An arginine on a β-strand, with a tyrosine in the adjoining loop, distinguishes this site on the [ribosomal protein bS18]-alanine N-acetyltransferase of Rhodobacterales. The binder is an antibody Fv. All structures and outcomes described here are computed predictions about its interface, not measurements.

Target: MNTLPQPSEFAHIHALAFRESRPWEAAEFEALLQSPYVFWVGDSHGFALGRALAGESELLTIAVRPEFQQKGIGRRLMAAYHEKAAECEATQFFLEVSRDNKAAINLYKSCDYRTTTSRKGYYLRPDGQRVDALIMARDTT

Starting Fv: VH: QVQLQQSGTELKKPGASVKISCKATGYTFTDSRFEWIKQRPGHGLEWIGEIVPKRGKTNYNENFKGKATFTANTSSNTVYMQLSSLTSEDSAVYYCARLGRPRDVRYWGQGTLVTVSA VL: DIVMTQSQKFMSTSVGDRVSVTCKASQNIFRYLAWYQEKPGQSPKTLIYSADLRHSGVPDRFTGSASGTDFTLTITNVQSEDLAEYFCQQYFDIPSTFGGGTKLEIK

Backbone model:
Amino acid sequence: MNTLPQPSEFAHIHALAFRESRPWEAAEFEALLQSPYVFWVGDSHGFALGRALAGESELLTIAVRPEFQQKGIGRRLMAAYHEKAAECEATQFFLEVSRDNKAAINLYKSCDYRTTTSRKGYYLRPDGQRVDALIMARDTT
Amino acid sequence: QVQLQQSGTELKKPGASVKISCKATGYTFTDSRFEWIKQRPGHGLEWIGEIVPKRGKTNYNENFKGKATFTANTSSNTVYMQLSSLTSEDSAVYYCARLGRPRDVRYWGQGTLVTVSA
Amino acid sequence: DIVMTQSQKFMSTSVGDRVSVTCKASQNIFRYLAWYQEKPGQSPKTLIYSADLRHSGVPDRFTGSASGTDFTLTITNVQSEDLAEYFCQQYFDIPSTFGGGTKLEIK
């Protein structure tokens, strides 16, 4: 089941997974998927979206349907993501994550990512509060 | 502190080629992506392309395919751009720029003036 | 190719003023935008990366911001040494592209 999904399918899963933050719109996924450097892994349970260019890969987002969370799918998606990024010759990896997304941060730390910097107040929550973004990287040496 | 030192001014005749060097100091070469940028008065800045020295991976602006060729010598921390079949349109200042980690911050070389005239 | 438009080619200001340099992308580039300063006789220097992150050593009077595809470099308390040309660059997609530049003149 490796057919290219519609941008609306990505947006739907993302909206289900990201209830405490602004879910990405179908138009945003459409814009990203038009890039030849953007790739994805996963299925109807969850997905990860990456952008690999010039030896670097950025994890753009990872989303797992709530009913399938806590079943190791996030770690399997990260493994598939790294494998696909390596096929695109990436050896350096980074991502941005909300400071308050403890589950995602723990997942990324388990994959040898560490925080390198932050963007203050980057994420706007529905209640009007702003939350920092952490930039995390996996260093090959 | 990251420093990029480019080779000096080049005076060339039409039809010749030129190879510009960009030597990097103050960091590990394997962590970097390098870009080449052309600047002509009145034409703004043009991205020529990029190279990741560790992998030899290159991406070229379509407008410069066949004109520019990138290479790297990892033991000397140097990237190169060769421009072939020079014309007067190739007269410009050429910059190399190195991208830091995470890959967004650019450090610019001092520029190399290439003048092509008969 | 993604076109980056700096609609103001020239701007004139005075020491102490506030100015805003604008840059518009022809499509969504998310936050993959940098601002550069090129002073007369010098190579470009990075001011802002990732749309709003200041490079090390850049004074806090330089601020980057974004709204959709509209990007702004704001300079408060303009100083005489800010006489320069300012360029934006998108690095979302290849080929990477630059705005046409905005020359800031200090009266």
């Amino acid at each position: 089941m490796n057919t290219l999904p519609q941008p609306s399918e990505f947006a739907h899963i993302h909206a289900l997974a990201f209830r405490e933050s602004r879910p990405w719109e179908a138009a945003e996924f459409e814009a990203l998927l038009q890039s030849p450097y953007v790739f994805w892994v996963g299925d109807s349970h969850g997905f990860a979206l990456g952008r690999a260019l010039a030896g670097e890969s950025e994890l753009l987002t990872i989303a797992v349907r709530p009913e399938f969370q806590q079943k190791g799918i996030g770690r399997r998606l990260m493994a598939a993501y790294h494998e696909k990024a390596a096929e695109c010759e990436a050896t350096q990896f980074f991502l941005e994550v909300s400071r308050d997304n403890k589950a995602a941060i723990n997942l990324y730390k388990s994959c040898d990512y560490r925080t390198t910097t932050s963007r203050k107040g980057y994420y706007l929550r529905p209640d009007g509060q702003r939350v920092d973004a952490l930039i995390m990287a996996r260093d090959t040496t | 502190q990251v420093q990029l030192q480019q080779s000096g001014t080049e005076l060339k005749k039409p039809g010749a080629s030129v190879k510009i060097s960009c030597k990097a100091t103050g960091y590990t070469f394997t962590d970097s992506r390098f870009e080449w940028i052309k600047q002509r008065p009145g034409h703004g800045l043009e991205w020529i392309g990029e190279i990741v020295p560790k992998r030899g991976k290159t991406n070229y602006n379509e407008n410069f395919k066949g004109k520019a060729t990138f290479t790297a010598n990892t033991s000397s921390n140097t990237v190169y751009m060769q421009l072939s079949s020079l014309t007067s349109e190739d007269s410009a200042v050429y910059y190399c720029a190195r991208l830091g980690r995470p890959r967004d911050v650019r450090y610019w070389g001092q520029g190399t003036l290439v003048t092509v005239s008969a | 190719d993604i076109v980056m438009t700096q609609s103001q080619k020239f701007m004139s200001t005075s020491v102490g003023d506030r100015v805003s340099v604008t840059c518009k992308a022809s499509q969504n580039i998310f936050r993959y935008l940098a601002w550069y300063q090129e002073k007369p006789g010098q190579s470009p220097k990075t001011l802002i990366y990732s749309a709003d992150l200041r490079h090390s050593g850049v004074p806090d009077r330089f601020t980057g911001s974004a709204s959709g595809t509209d990007f702004t470099l704001t300079i408060t308390n303009v100083q005489s040494e800010d006489l320069a040309e300012y360029f934006c660059q998108q690095y979302f997609d290849i080929p990477s592209t630059f705005g046409g530049g905005t020359k800031l003149e200090i009266k």

Numbering is sequential along each chain. Binder residues carry VH or VL, and unprefixed residues are the target's. Each step mutates the template, the best design so far.

## Step 1: VL 50 and 93

VL p.Ser50Asp replaces a hydrogen-bond partner of Arg119, and VL p.Asp93Ser a residue grazing Ser35 and Pro36. In a word, the prediction is neutral, and the template stands. VL Asp50 makes a backbone hydrogen bond with Arg119 but no salt bridge, while VL Ser93 has no lasting contact.

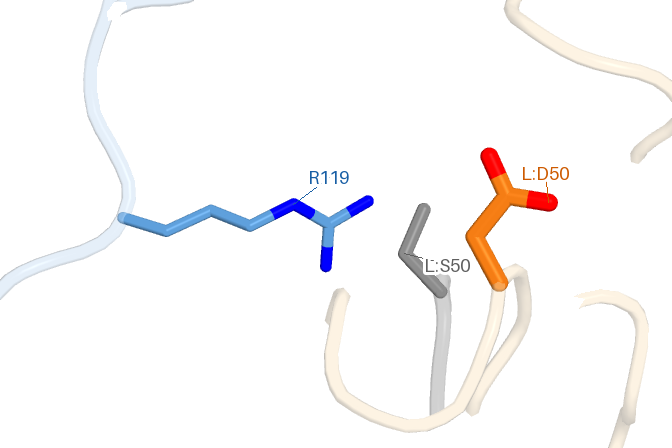
VL p.Ser50Asp beside Arg119, with the old side chain gray, the new orange and the target blue. Each close-up shows one of several predicted models, with close polar atoms joined by dashes; a bond that most other predictions lack is treated as absent in the text.

## Step 2: VL 53 and 93

VL p.Leu53Phe alters a residue resting against Arg119, and VL p.Asp93His the same peripheral aspartate. Predicted binding parallels the template, so neither is kept. VL His93 reaches Gln34 and the Ser35 backbone, while VL Phe53 seems merely to reproduce the leucine's packing.

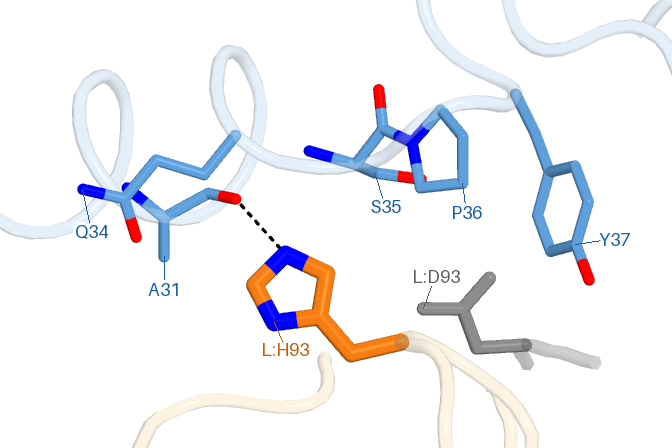
VL p.Asp93His near Gln34, Ser35 and Tyr37.

## Step 3: VH 30 and 103

VH p.Thr30Asn changes a noncontacting residue, and VH p.Arg103Pro one lying against Phe94. The result for the binder: predicted binding down. Neither new residue engages the target, and proline may also distort CDR-H3.

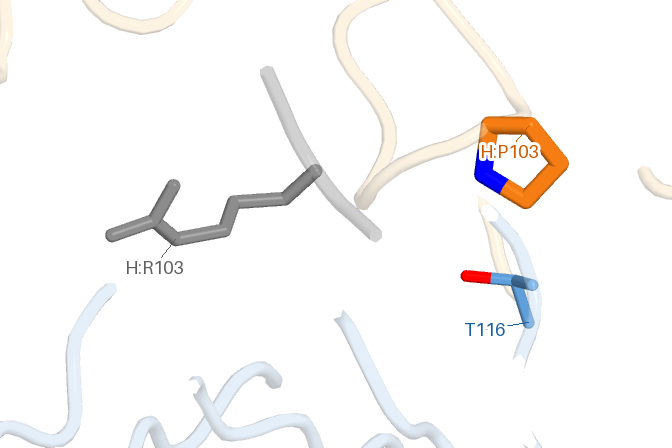
VH p.Arg103Pro with Thr116, the old binder overlaid on the new pose.

## Step 4: VH 100 and 106, VL 33 and 53

VH p.Gly100Ser, VH p.Arg106Gln and VL p.Leu33Phe affect noncontacting positions, while VL p.Leu53Tyr changes the leucine against Arg119. Predicted affinity rises, and all four enter the template. VL Tyr53 retains Arg119 and hydrogen-bonds to Glu96, although CDR-H3 loses packing with Gln92 and Phe94. The hydroxyl plausibly contributes, but its effect is not isolated.

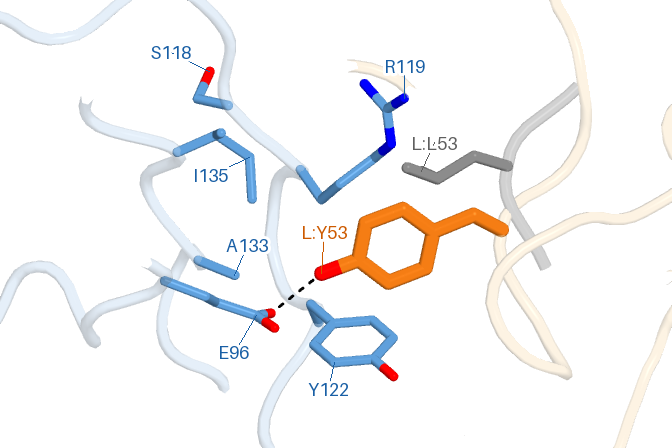
VL p.Leu53Tyr among Glu96, Arg119 and Tyr122.

## Step 5: VL 31 and 94

VL p.Arg31Lys replaces a hydrogen-bond partner of Tyr122, and VL p.Ile94Trp a residue touching Tyr37. The prediction, in a word, is better, and both are carried forward. In a shifted pose, VL Lys31 forms salt bridges with Glu58 and Glu96, and VL Trp94 covers Tyr37, Leu53 and Ala54. Either charge pairing or wider packing could be responsible.

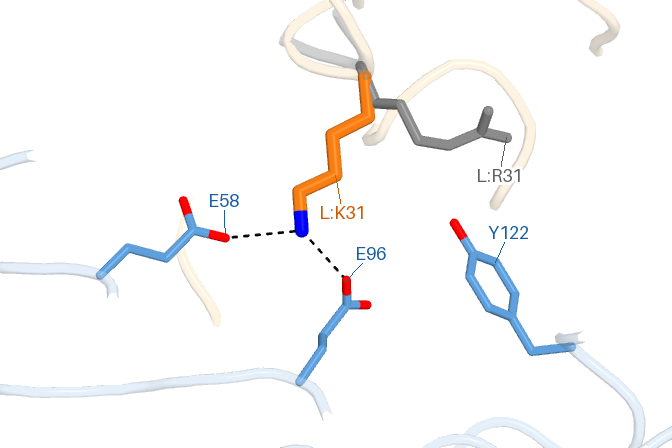
VL p.Arg31Lys with Glu58, Glu96 and Tyr122.

## Step 6: VL 53 and 92

VL p.Tyr53Asp replaces the ring against Arg119, and VL p.Phe92Tyr modifies the one against Leu32 and Ser35. Modelled binding greatly underperforms the template. VL Asp53 forms a salt bridge with Arg119, and VL Tyr92 hydrogen-bonds to the backbone of Ala31 and Leu32. These gains may not repay losing a ring and stripping water from polar groups.

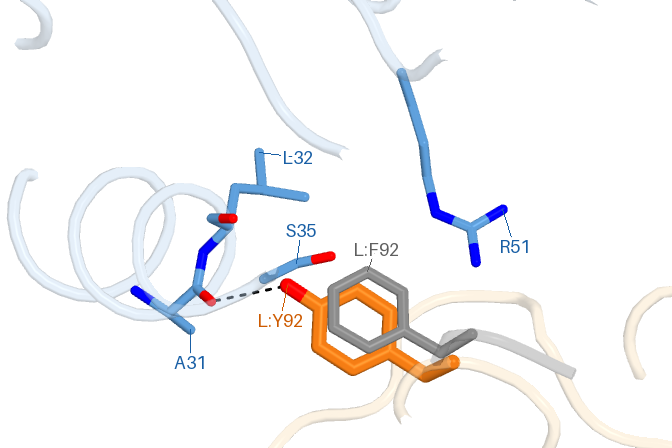
VL p.Phe92Tyr beside Ala31, Leu32 and Ser35.

## Step 7: VH 105 and VL 94

VH p.Val105Ile changes a noncontacting residue, and VL p.Trp94Ile reverts the tryptophan covering Tyr37, Leu53 and Ala54. The effect: computed binding up, with both mutations adopted. VL Ile94 retains Tyr37 and Leu53, VH Arg33 gains the Ala54 backbone, and VH Arg101 pairs with Glu56, though VL Lys31 loses its bridge to Glu58. Either mutation might help VH settle against the target.

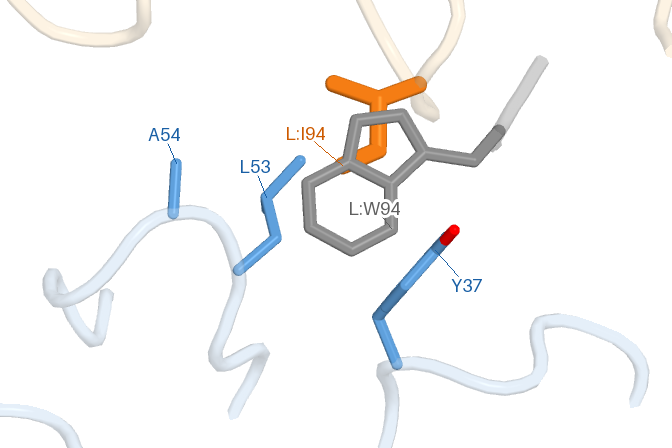
VL p.Trp94Ile against Tyr37, Leu53 and Ala54.

## Step 8: VH 33 and VL 30

VH p.Arg33His replaces the arginine holding Ala54 and Glu56, and VL p.Phe30Arg the ring on helical Glu28, Ala31 and Leu32. Expected affinity sinks far below the template's. VH His33 touches Glu56 but loses both polar bonds, while VL Arg30 pairs with Glu28 and leaves Ala31. Histidine is probably too short and too weakly charged to substitute.

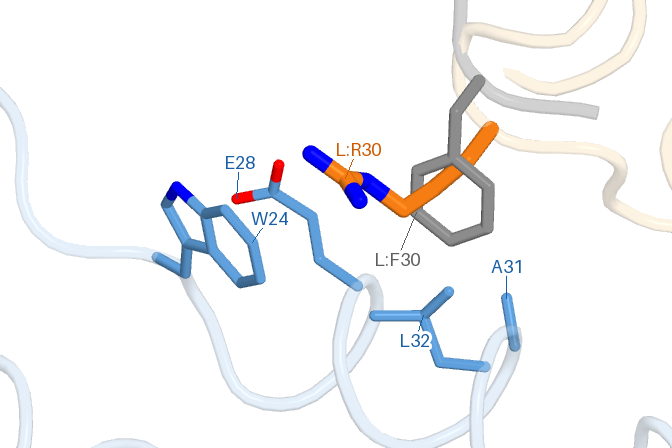
VL p.Phe30Arg with Trp24, Glu28, Ala31 and Leu32.

## Step 9: VH 55 and the VL loops

VH p.Arg55Leu replaces the salt-bridge partner of Asp139. VL p.Phe30Val, VL p.Tyr53Lys and VL p.Asp93Ala alter contacts with the helix, the Arg119–Tyr122 segment, and Ser35 and Tyr37, respectively. One word sums up the prediction: worse. VH Leu55 meets Gln92, while VL Val30 keeps only Leu32, VL Lys53 only Tyr122 and VL Ala93 only Tyr37. Several losses probably accumulate.

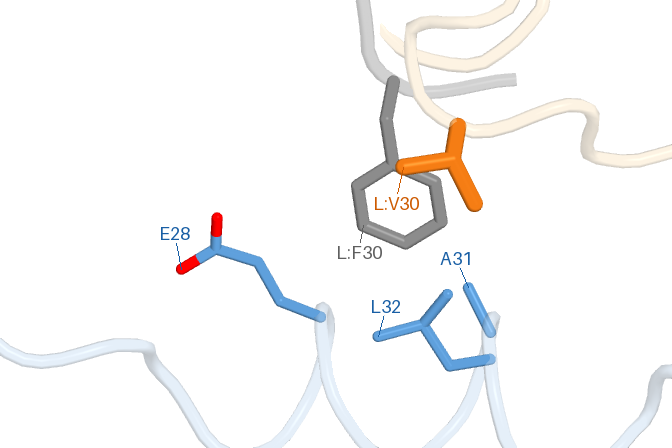
VL p.Phe30Val beside Glu28, Ala31 and Leu32.

## Step 10: VH 106 and VL 53

VH p.Gln106Arg reverts a noncontacting position, and VL p.Tyr53Leu the tyrosine touching Arg119, Tyr122 and the Lys120 backbone. Predicted binding underperforms the template by a wide margin. VL Leu53 retains only Arg119, the pose shifts, and VH Arg33 releases Ala54 and Glu56. The tyrosine may help orient the Fv, although the added VH charge could also matter.

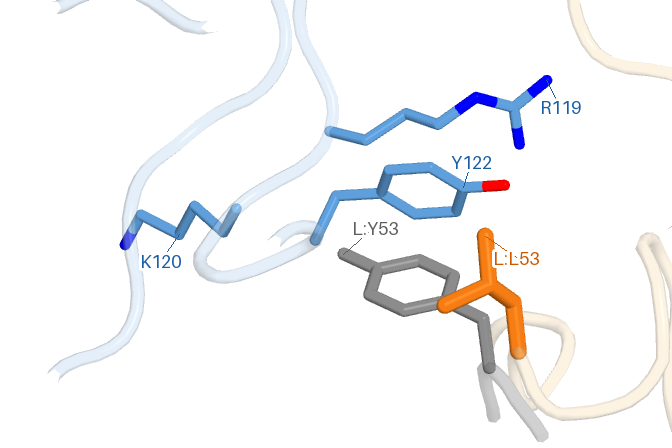
VL p.Tyr53Leu with Arg119, Lys120 and Tyr122.

## Step 11: VH 103 and 106, VL 33 and 53

VH p.Arg103Pro replaces a residue touching the target's Leu53, and VL p.Tyr53Phe the same tyrosine beside Arg119. VH p.Gln106Phe and VL p.Phe33Leu affect noncontacting positions. For the binder: modelled binding sharply down. VL Phe53 meets Arg119 and Ile135 but loses Lys120 and Tyr122, while VH Pro103 and VH Arg33 disengage in a shifted pose. Both the missing hydroxyl and the proline are plausible causes.

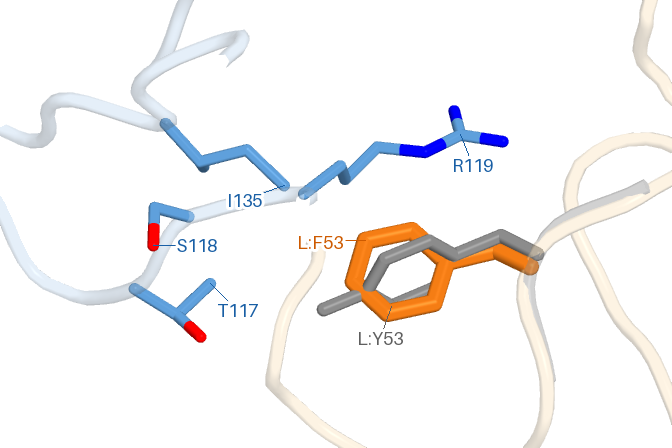
VL p.Tyr53Phe near Arg119 and Ile135, the old binder overlaid on the new pose.

## Step 12: VH 100 and VL 32

VH p.Ser100Ala changes a residue grazing Arg119, and VL p.Tyr32Phe one that lies against Arg51 and hydrogen-bonds to Glu58. Predicted affinity falls far below the template's. VL Phe32 keeps only Arg51, the pose moves, and VH Arg101 loses its Glu56 salt bridge. Each mutation deletes a hydroxyl, and the one serving Glu58 is the likelier to matter.

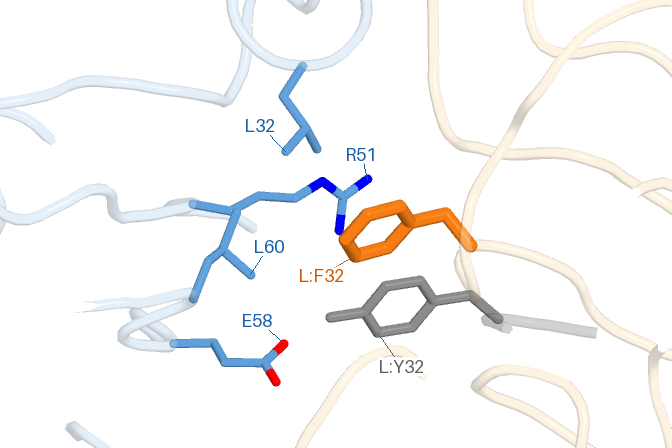
VL p.Tyr32Phe beside Arg51 and Glu58.

## Step 13: VL 28 and 49

VL p.Asn28Ile alters a contact with Ala31, and VL p.Tyr49Trp a framework contact with Arg119. In a word, computed binding is worse. Both contacts persist and VL Trp49 adds Tyr122, while VH Arg33 loses packing with Glu56. These changes do not clearly explain the decline.

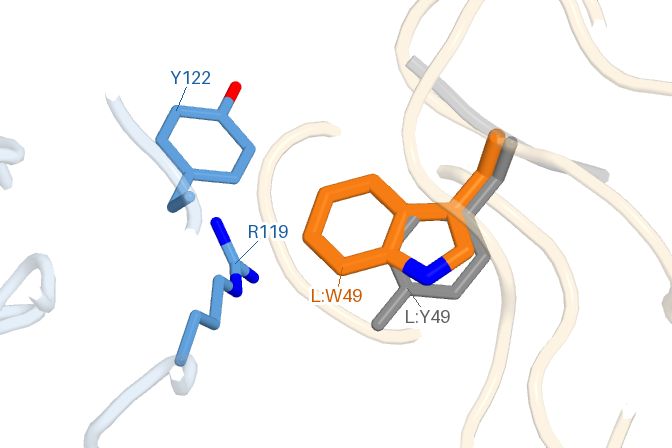
VL p.Tyr49Trp with Arg119 and Tyr122.

## Step 14: VH 103 and VL 91

VH p.Arg103Asn replaces the arginine against the target's Leu53, and VL p.Tyr91Phe a residue brushing Arg51. The variant underperforms the template in predicted binding. VL Phe91 makes a backbone hydrogen bond with Arg51, but VH Asn103 hardly reaches the target. VH Arg33 and VH Arg101 both lose packing with Glu56, which may explain the drop.

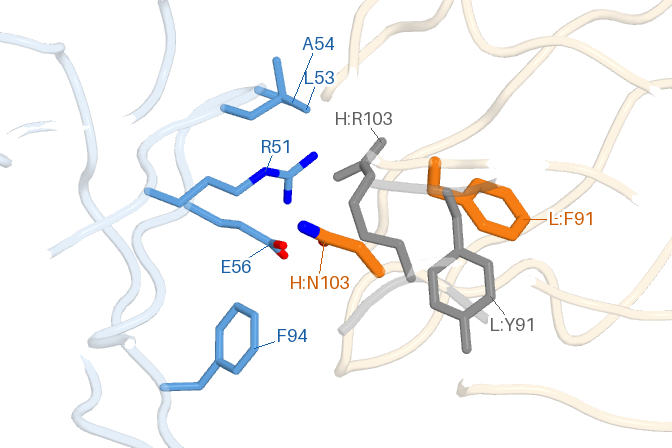
VH p.Arg103Asn and VL p.Tyr91Phe among Arg51, Leu53, Glu56 and Phe94.

## Step 15: VH 57, 101 and 103, VL 93

VH p.Lys57Tyr changes a residue grazing Glu89, VH p.Arg101Met a partner of Glu56, Phe94 and Arg119, and VH p.Arg103Trp the contact with Leu53. VL p.Asp93Phe replaces the aspartate at Ser35 and Tyr37. The outcome: expected binding steeply down. VH Met101 and VH Trp103 surround Phe94, but a Glu56 salt bridge and hydrogen bonds to Ser35 and Ala54 disappear. Added hydrophobic bulk apparently does not compensate.

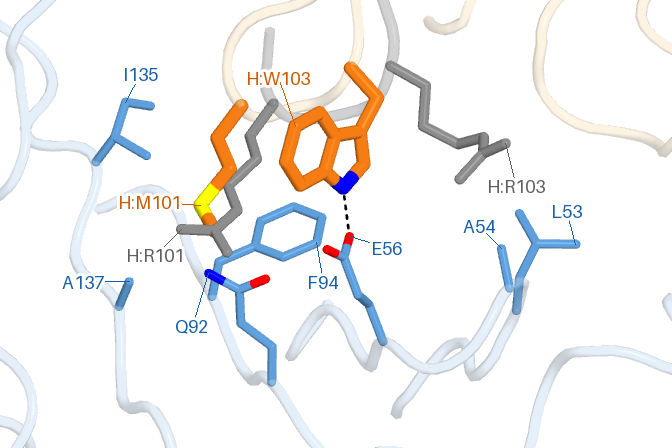
VH p.Arg101Met and VH p.Arg103Trp near Glu56, Gln92, Phe94 and Ile135.

## The resulting design

The best design is that of step 7, predicted to bind far better than the start. It carries p.Gly100Ser, p.Val105Ile and p.Arg106Gln in VH, and p.Arg31Lys, p.Leu33Phe and p.Leu53Tyr in VL.

Final Fv: VH: QVQLQQSGTELKKPGASVKISCKATGYTFTDSRFEWIKQRPGHGLEWIGEIVPKRGKTNYNENFKGKATFTANTSSNTVYMQLSSLTSEDSAVYYCARLSRPRDIQYWGQGTLVTVSA VL: DIVMTQSQKFMSTSVGDRVSVTCKASQNIFKYFAWYQEKPGQSPKTLIYSADYRHSGVPDRFTGSASGTDFTLTITNVQSEDLAEYFCQQYFDIPSTFGGGTKLEIK

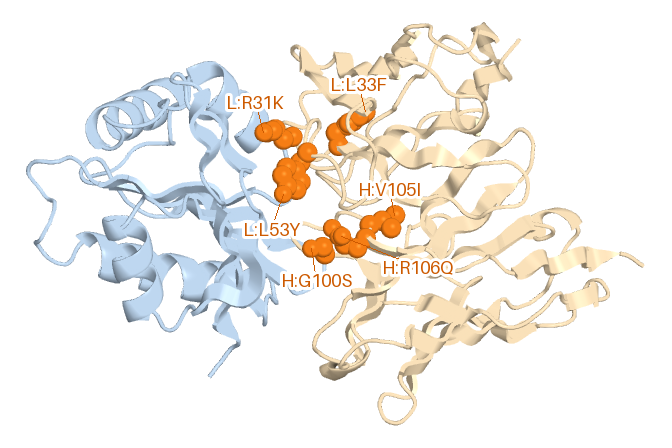
The final complex, with the target pale blue, the binder pale orange and side chains differing from the start as orange spheres.

Because mutations always come in groups, individual preferences remain inferences. The predictions favor tyrosines that both pack and hydrogen-bond, at VL 53 against Arg119, Lys120 and Tyr122, and at VL 32 against Arg51 and Glu58. They favor arginines facing acids, with VH 33 and VH 101 at Glu56 and VH 55 at Asp139, and they retain arginine at VH 103. Phenylalanines at VL 30 and VL 92 suit the surface around Leu32, and isoleucine at VL 94 suffices for Tyr37 and Leu53.

The predictions disfavor removing those tyrosine hydroxyls, placing proline at VH 103, trading interface rings for charged side chains even where a salt bridge results, and loosening the arginines around Glu56.